# Side-chain swaps in a minibinder against holo-[acyl-carrier-protein] synthase

The target was holo-[acyl-carrier-protein] synthase from an unclassified member of candidate division Zixibacteria. Enzymes of this family attach the phosphopantetheine arm to acyl carrier protein.

Target sequence: MAKAKNSIGIDLVEVSKIQASHKRFGRRFLAKVLTKGEMAYCRRKRNFYQSISVRFAAKEAFKKALSIYWAKSISWQEVEVTVNKNKVPELKLSPRLRRILGNKQIALSLSHTENFAVAVVLISSIHNS

The site lay mostly on β-strands, where the target offered nonpolar side chains such as Ile8, Ile10, Phe116, Val118, Val120 and Leu122 alongside polar ones such as Asn6, Asp11 and Ser109, with Thr113 in a loop. The binder was a three-helix protein of 63 residues.

Starting design: SYVKEVKKYMKALVRAVEKAGRKELFEEVFDEFYRLLKKKGGKRLLREAKKEWKRIKKRLRRS

A model of the two together, with the target as the first chain:
């Protein structure tokens, strides 16, 4: 039985840099970072760039947390921030990434101010029952 | 100000650990955040985060 290992990823993103990237590179930037579902969700929000920024941070935080299990690159499109019916954000992974992680749990927390977005990802082994 | 931003970031860290149900991870999570601040946030933000962590630790001990 493999030892339980906990993996932590945190990222802090300046909202103005996300806004500047969109201004500079247009739709290609948003389509690169966001899934279609995420784009639809963010377009409905008053805090458009904060919503994008926290999703960018979430994907970067996930990549950092994943790195102890999988050091190779992943696509932005393989990771999606969803919001469940209780309005709690969660990460939805491609089948490939889910297979790499197996039964490991993922805890996600998001927050933003006007100027920054932070995301925290914890990947941990499920306790055997 | 830096203090308000730090408090919001530290609340997000606490929330993540609580969602995981893994209280023993608080120290590791805050250590990782300090590494991030050292790299991106600068010395002033790092100092405020360390002060806020001391306050959070006192609160967690009472619970």
């Amino acid at each position: 039985m493999a030892k339980a290992k906990n993996s932590i990823g945190i990222d802090l993103v300046e909202v103005s840099k996300i806004q500047a990237s969109h201004k500079r590179f247009g739709r290609r930037f948003l389509a690169k970072v966001l899934t279609k579902g995420e784009m639809a969700y963010c377009r409905r929000k008053r805090n458009f760039y904060q919503s994008i920024s926290v999703r960018f941070a979430a994907k970067e935080a996930f990549k950092k947390a994943l790195s102890i299990y999988w050091a190779k690159s992943i696509s932005w499109q393989e990771v999606e921030v969803t919001v469940n019916k209780n309005k709690v954000p969660e990460l939805k992974l491609s089948p490939r990434l889910r297979r790499i992680l197996g039964n490991k749990q993922i805890a996600l927390s998001l927050s933003h101010t006007e100027n920054f977005a932070v995301a925290v990802v914890l990947i941990s082994s499920i306790h055997n029952s | 100000s830096y203090v308000k931003e730090v408090k919001k970031y530290m609340k997000a860290l606490v929330r993540a650990v609580e969602k995981a149900g893994r209280k023993e991870l608080f120290e590791e999570v805050f250590d990782e955040f300090y590494r991030l601040l050292k790299k991106k946030g600068g010395k002033r933000l790092l100092r405020e985060a360390k002060k806020e962590w001391k306050r959070i630790k006192k609160r967690l001990r009472r619970s």

All structures and binding effects described here were computed, and none was measured. Each step applied one or more swaps to the best design so far.

Step 1. Upon the swap of binder leucine 25 to glycine, the complex was predicted to form far less readily. Leu25, in helix 2, had rested against the target's Asn6, and the variant could not be placed on the target with confidence. Glycine removes the side chain and tends to destabilize helices, either of which might explain the loss. Leucine stayed.

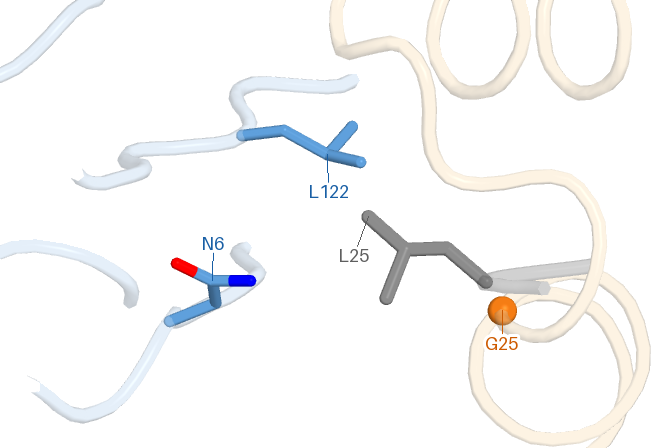
Leucine 25 to glycine, with the old side chain in gray, the new residue in orange and the target's Asn6 and Leu122 in blue. In every panel, a dashed line is a polar contact in that particular model; the text follows the consensus of the predictions, so the two can differ.

Step 2. Judged against the starting design, the glutamate 5 to aspartate variant had a firmer predicted hold. Both residues lay against the target's Thr113 from helix 1, so the contacts did not explain the gain. Aspartate carries the same charge on a shorter, less flexible side chain, which may have fitted better beside the loop. Asp5 was carried forward.

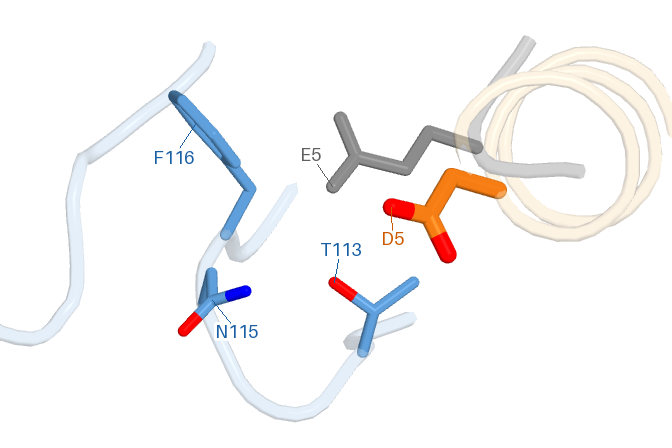
Glutamate 5 to aspartate, with the target's Thr113, Asn115 and Phe116.

Step 3. When leucine 13 to phenylalanine was introduced, the computed verdict was a large impairment of binding. Leu13, in helix 1, had only grazed the target's Ile10 and Val120. The ring pressed on both and on Val118, while binder Tyr9 lost the target's Phe116. The added bulk may have kept the helix from seating properly, despite making more contact locally. The swap was dropped.

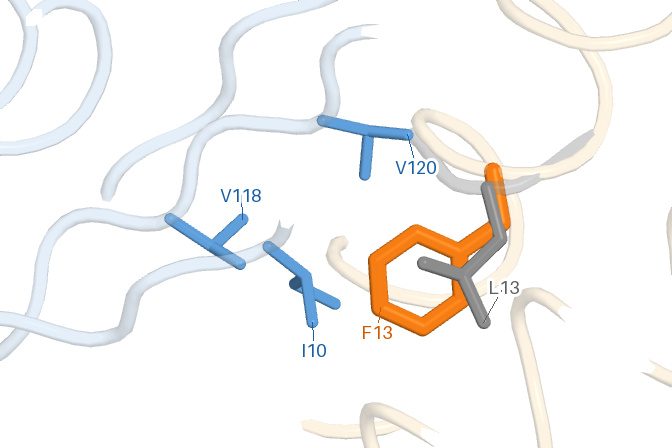
Leucine 13 to phenylalanine, with the target's Ile10, Val118 and Val120.

Step 4. For leucine 36 to valine, the predicted outcome was a large gain of affinity. This helix 2 position kept its packing against the target's Ile10 and Asp11 and added Leu12, although binder Tyr9 lost touch with the target's Leu12 and Phe116. The shorter side chain plausibly let helix 2 settle closer to the strand. Val36 was kept.

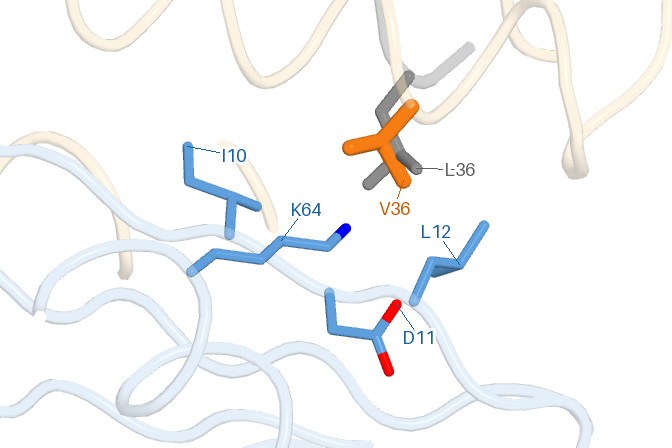
Leucine 36 to valine, with the target's Ile10, Asp11, Leu12 and Lys64.

Step 5. According to the prediction, the lysine 19 to arginine variant bound about as well as the best design so far. Either residue reached from helix 1 to hydrogen-bond with the backbone of the target's Leu108. Both are long, positively charged donors and apparently did the same job. Lys19 remained.

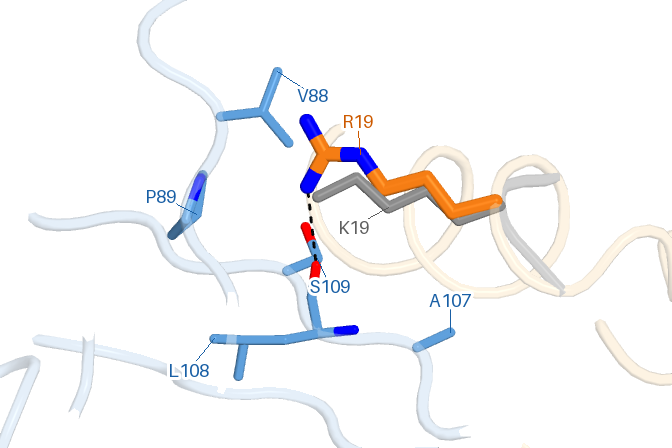
Lysine 19 to arginine, with the target's Pro89, Ala107, Leu108 and Ser109.

Step 6. Upon the swap of leucine 45 to methionine, the modelled complex formed about as readily. Methionine took over the helix 3 contact with the target's Phe116, as a nonpolar residue of similar size might. Binder Tyr9 regained Phe116, while binder Val36 lost the target's Asp11. The swap was not adopted.

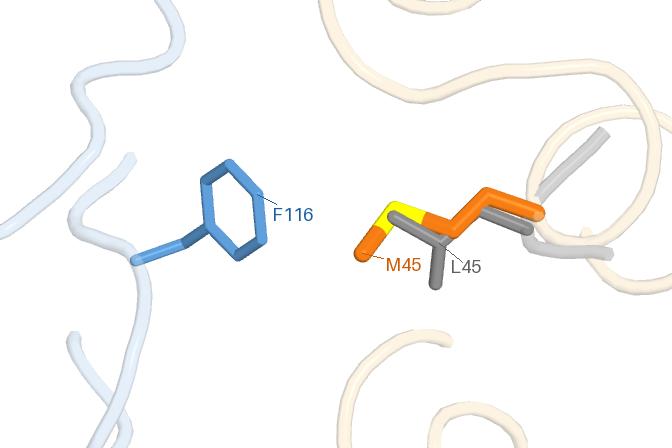
Leucine 45 to methionine, with the target's Phe116.

Step 7. Judged against the best design so far, the aspartate 5 to glutamate variant had a far looser predicted hold. Position 5 still touched the target's Thr113, and binder Val36 lost the target's Asp11. That contact had also vanished in step 6 without penalty, so it hardly explained the result. Still, this reversal agreed with step 2 in favoring the shorter acid, and Asp5 stayed.

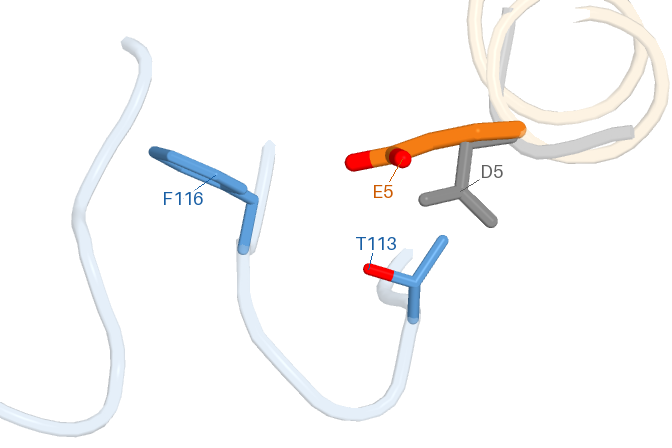
Aspartate 5 to glutamate, with the target's Thr113 and Phe116.

Step 8. When tyrosine 9 to phenylalanine, alanine 16 to valine and glycine 42 to glutamine were introduced together, the computed verdict was improved binding. In helix 1, Tyr9 had hydrogen-bonded to the target's Thr113 and leaned on it and Val118. Phe9 gave up that bond but spread across Ser111, His112, Thr113, Phe116 and Val118. Further along the helix, Val16 kept alanine's contact with the target's Val120 and traded Leu122 for Ala107, Leu108 and Ser109. In a loop where glycine had made no lasting contact, Gln42 met the target's Leu12 and Phe116 and hydrogen-bonded to Glu14. Binder Asp5 and Lys19 gained hydrogen bonds to the target's Thr113 and Pro89 backbone, respectively, while binder Val36 lost the target's Asp11 and Leu12. Broader coverage of the strands probably helped, though no single swap could be credited. All three were carried forward.

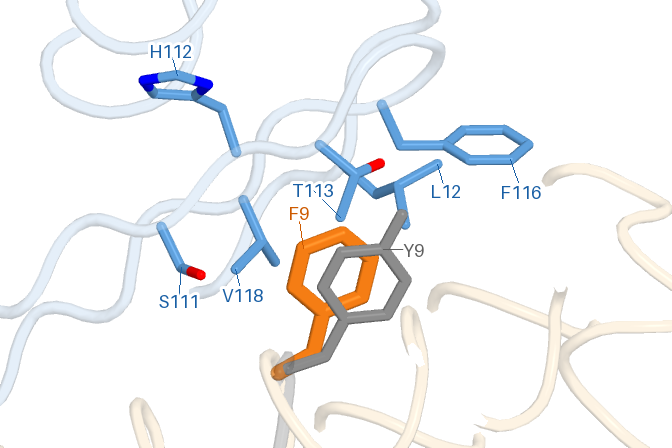
Tyrosine 9 to phenylalanine, with the target's Leu12, Ser111, His112, Thr113, Phe116 and Val118.

Step 9. For glutamate 28 to asparagine, the predicted outcome was essentially unchanged affinity. Glu28, in helix 2, had lain against the target's Ile8, which the shorter, neutral asparagine scarcely reached. Neither the charge nor that packing seemed essential. Glu28 was retained.

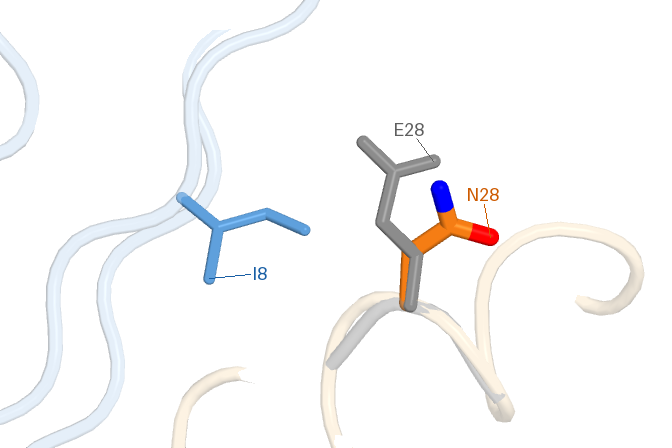
Glutamate 28 to asparagine, with the target's Ile8.

Step 10. According to the prediction, the arginine 22 to serine variant bound worse than the best design so far. From the loop after helix 1, Arg22 had hydrogen-bonded to the target's Asn6, whereas serine found no stable partner. Binder Val16, Lys19 and Ala20 also lost their respective contacts with the target's Leu108, Pro89 and Leu122, suggesting that arginine's long reach helped anchor that end of the helix. Arg22 stayed.

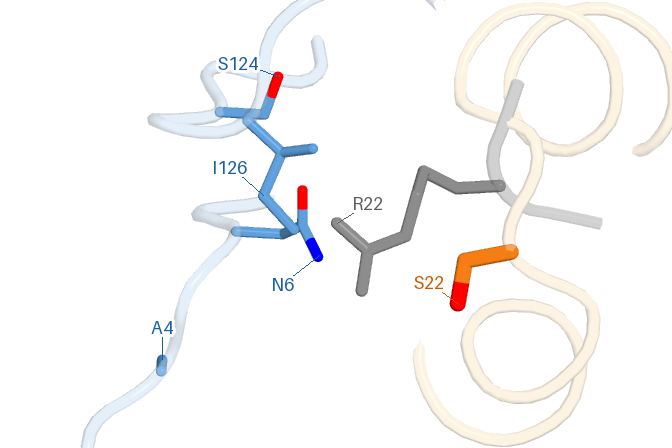
Arginine 22 to serine, with the target's Ala4, Asn6, Ser124 and Ile126.

Step 11. Upon the swaps of phenylalanine 9 to tyrosine, leucine 13 to threonine and valine 16 to serine, the complex was predicted to form far less readily. The original residues made a nonpolar stripe along helix 1, covering the target's Phe116, Val118 and Val120. Each swap added a hydroxyl, which is costly to bury without a partner. That was a plausible cause, but the variant had no reliable placement from which to read new contacts. All three were discarded.

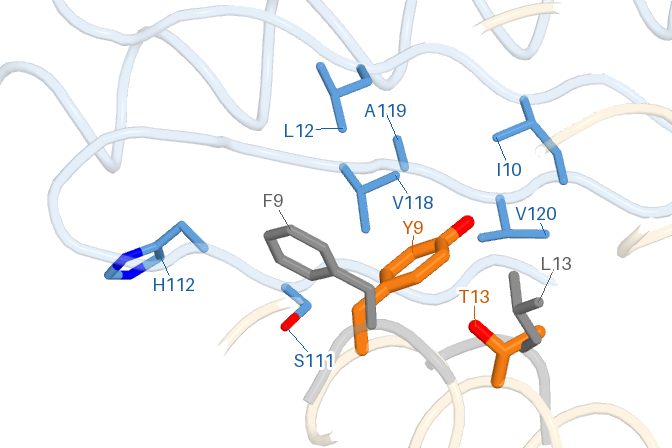
Phenylalanine 9 to tyrosine and leucine 13 to threonine, overlaid on the earlier design's pose, with target residues including Ile10, Ser111, Val118 and Val120.

Step 12. Judged against the best design so far, the valine 6 to alanine variant had a predicted hold neither firmer nor looser. Neither residue consistently touched the target from this helix 1 position, which probably explained the tolerance. Binder Leu45 lost the target's Phe116 at no evident cost. Val6 remained.

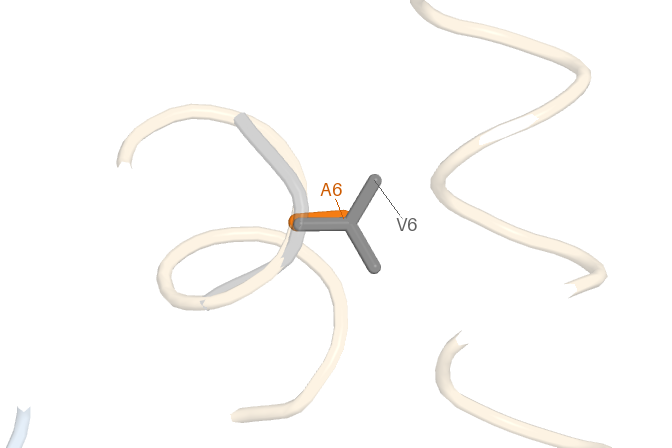
Valine 6 to alanine, with no target residue near enough to be drawn.

Step 13. When arginine 15 to threonine, alanine 20 to serine and glutamate 32 to leucine were introduced, the computed verdict was impaired binding. In helix 1, Arg15 had hydrogen-bonded to the target's Ser109 and Leu110 backbone, but threonine only brushed Ser109. Ser20 kept little of alanine's packing against the target's Leu122. In helix 2, Leu32 covered the target's Ile8 and Ile10 as glutamate had. The helix 1 losses were the likelier causes, though neither was tested alone. None of the swaps was kept.

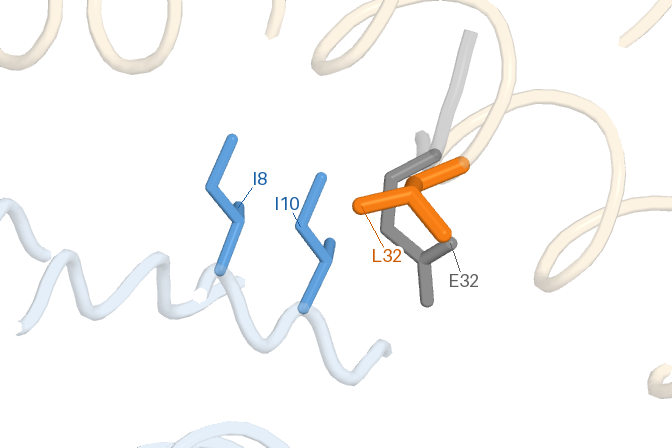
Glutamate 32 to leucine, with the target's Ile8 and Ile10.

Step 14. For arginine 15 to lysine, phenylalanine 33 to asparagine and glutamine 42 to glutamate, the predicted outcome was a large loss of affinity. Lys15 preserved the charge but not arginine's hydrogen bonds. Phe33, in helix 2, had covered the target's Ile10 and Val118, whereas the small, polar asparagine hardly met Ile10. Glu42 put a negative charge beside the target's Glu14, replacing a hydrogen bond with likely repulsion. Any of these could have contributed, and the set was dropped.

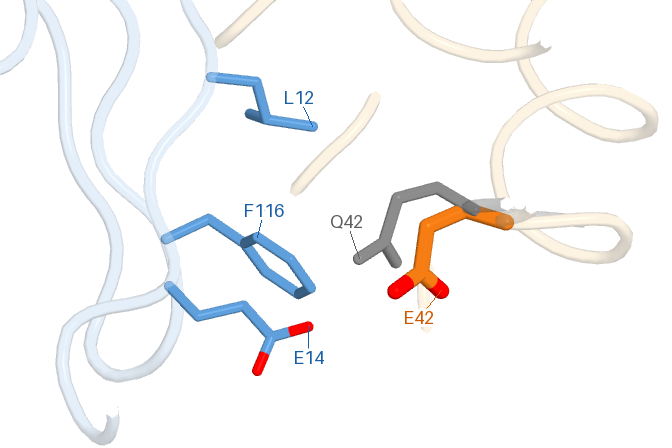
Glutamine 42 to glutamate, with the target's Leu12, Glu14 and Phe116.

Step 15. According to the prediction, the variant with alanine 12 to arginine, glutamate 28 to arginine and leucine 45 to valine bound far worse than the best design so far. Ala12, in helix 1, had made a backbone hydrogen bond with the target's Ser109. Arg12 bonded to Ser109 and touched Ser111, but binder Arg15 lost its own hydrogen bonds, perhaps crowded out by a second arginine one turn away. Arg28 kept the target's Ile8 and bonded to the Asn6 backbone, while Val45 fell short of the target's Phe116. The new contacts apparently did not repay the losses, and all three swaps were discarded.

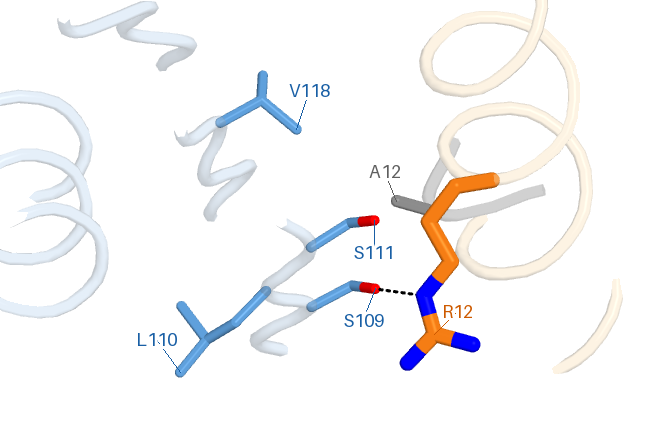
Alanine 12 to arginine, with the target's Ser109, Leu110, Ser111 and Val118.

Step 16. Upon the swaps of tyrosine 2 to phenylalanine, lysine 8 to tryptophan and phenylalanine 33 to tryptophan, the modelled complex formed far less readily. Early in helix 1, position 2 lost the target's Phe116, and position 8 exchanged a hydrogen bond to the target's His112 backbone for glancing contacts. Binder Asp5 also lost its bond to the target's Thr113. Trp33 kept the target's Ile10 and Val118 and added Leu12. A loosened helix end or excess bulk at position 33 may have been responsible. None was adopted.

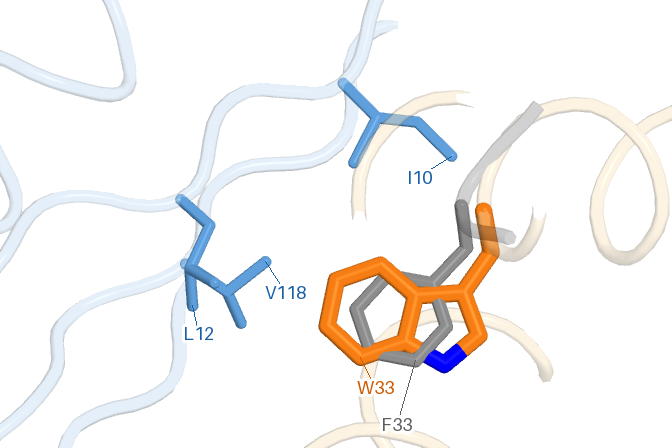
Phenylalanine 33 to tryptophan, with the target's Ile10, Leu12 and Val118.

Step 17. Judged against the best design so far, the aspartate 5 to leucine variant had a looser predicted hold. Leucine lay against the target's Thr113 and Phe116 but could not supply aspartate's hydrogen bond. Binder Gln42 and Leu45 lost the target's Leu12 and Phe116, respectively. Together with the glutamate results, this suggested that position 5 suited a side chain both short and polar. Asp5 stayed.

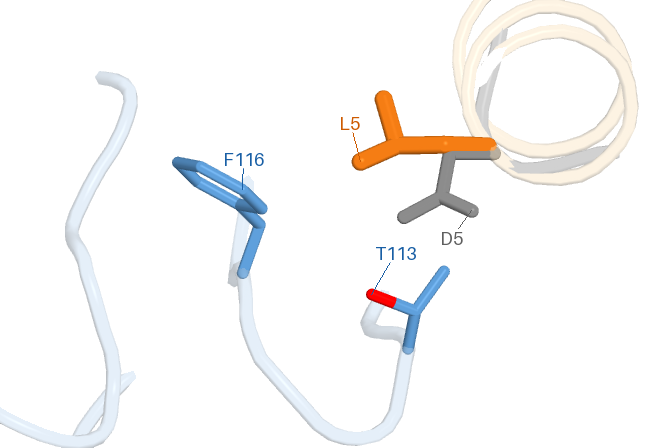
Aspartate 5 to leucine, with the target's Thr113 and Phe116.

Step 18. When glutamate 28 to tyrosine was introduced, the computed verdict was impaired binding. Tyrosine still rested on the target's Ile8, but binder Lys19 lost its bond to the target's Pro89 backbone, and binder Ala20 lost the target's Leu122. Since neutral asparagine had been tolerated here, bulk seemed a likelier cause than the missing charge. Glu28 remained.

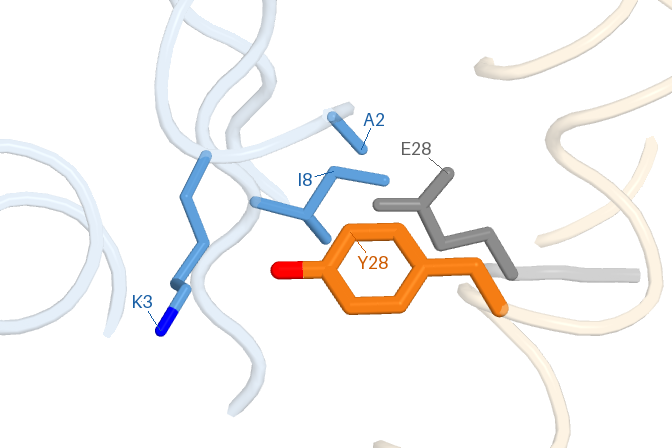
Glutamate 28 to tyrosine, with the target's Ala2, Lys3 and Ile8.

Step 19. For phenylalanine 33 to tyrosine, the predicted outcome was a loss of affinity. The ring kept the target's Ile10 but left Val118, and binder Ala20 lost the target's Leu122. The added hydroxyl probably fitted poorly against this nonpolar patch. Binder Phe9 picked up the target's Leu12, as it had in several neutral or poorer variants, so that contact was no sign of improvement. Phe33 was retained.

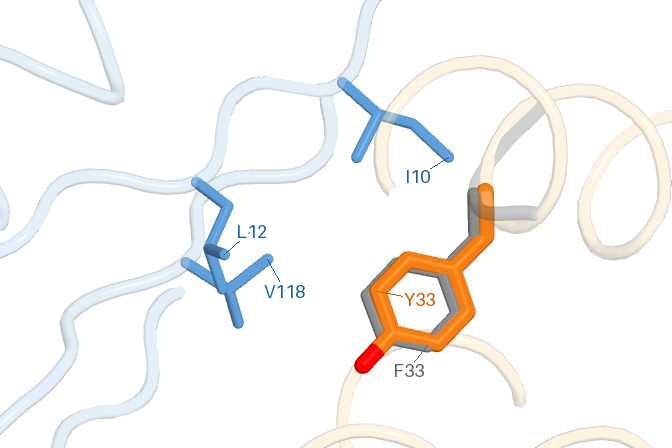
Phenylalanine 33 to tyrosine, with the target's Ile10, Leu12 and Val118.

The best design overall came from step 8. It carried glutamate 5 to aspartate, tyrosine 9 to phenylalanine, alanine 16 to valine, leucine 36 to valine and glycine 42 to glutamine. Its interface was modelled with confidence, and it was predicted to bind far better than the starting design.

Final design: SYVKDVKKFMKALVRVVEKAGRKELFEEVFDEFYRVLKKKGQKRLLREAKKEWKRIKKRLRRS

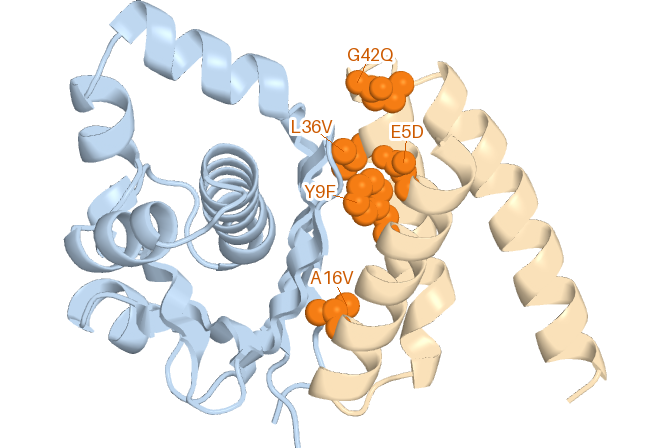
The final complex, with the target in pale blue, the binder in pale orange and the side chains that differ from the start as orange spheres.

Against this target, the predictions favored a nonpolar binder face sized closely to the strands. On helix 1, Phe9, Leu13, Val16 and Ala20 covered the target's Phe116, Val118, Val120 and Leu122. On helix 2, Leu25, Val29, Phe33 and Val36 followed the target's Asn6, Ile8 and Ile10. Larger was not reliably better: valine outdid leucine at position 36, and leucine outdid phenylalanine at 13.

Around that face, the predictions favored polar side chains of suitable reach. Binder Asp5 bonded to the target's Thr113, Arg22 to Asn6 and Gln42 to Glu14. Binder Lys8, Arg15 and Lys19 bonded to the target's backbone, and Lys40, which was never varied, formed a salt bridge with the target's Asp11. Of these, Asp5 and Arg22 had the most direct support from single swaps, while positions 6, 19 and 45 tolerated conservative changes.

The predictions argued against glycine at binder position 25, glutamate or leucine at 5, serine at 22, aromatic bulk at 13 or 28, and tyrosine at 33. Less certainly, because the swaps came in groups, they also favored keeping position 12 small, keeping hydroxyls off the nonpolar stripe of helix 1, and keeping negative charge away from the target's Glu14.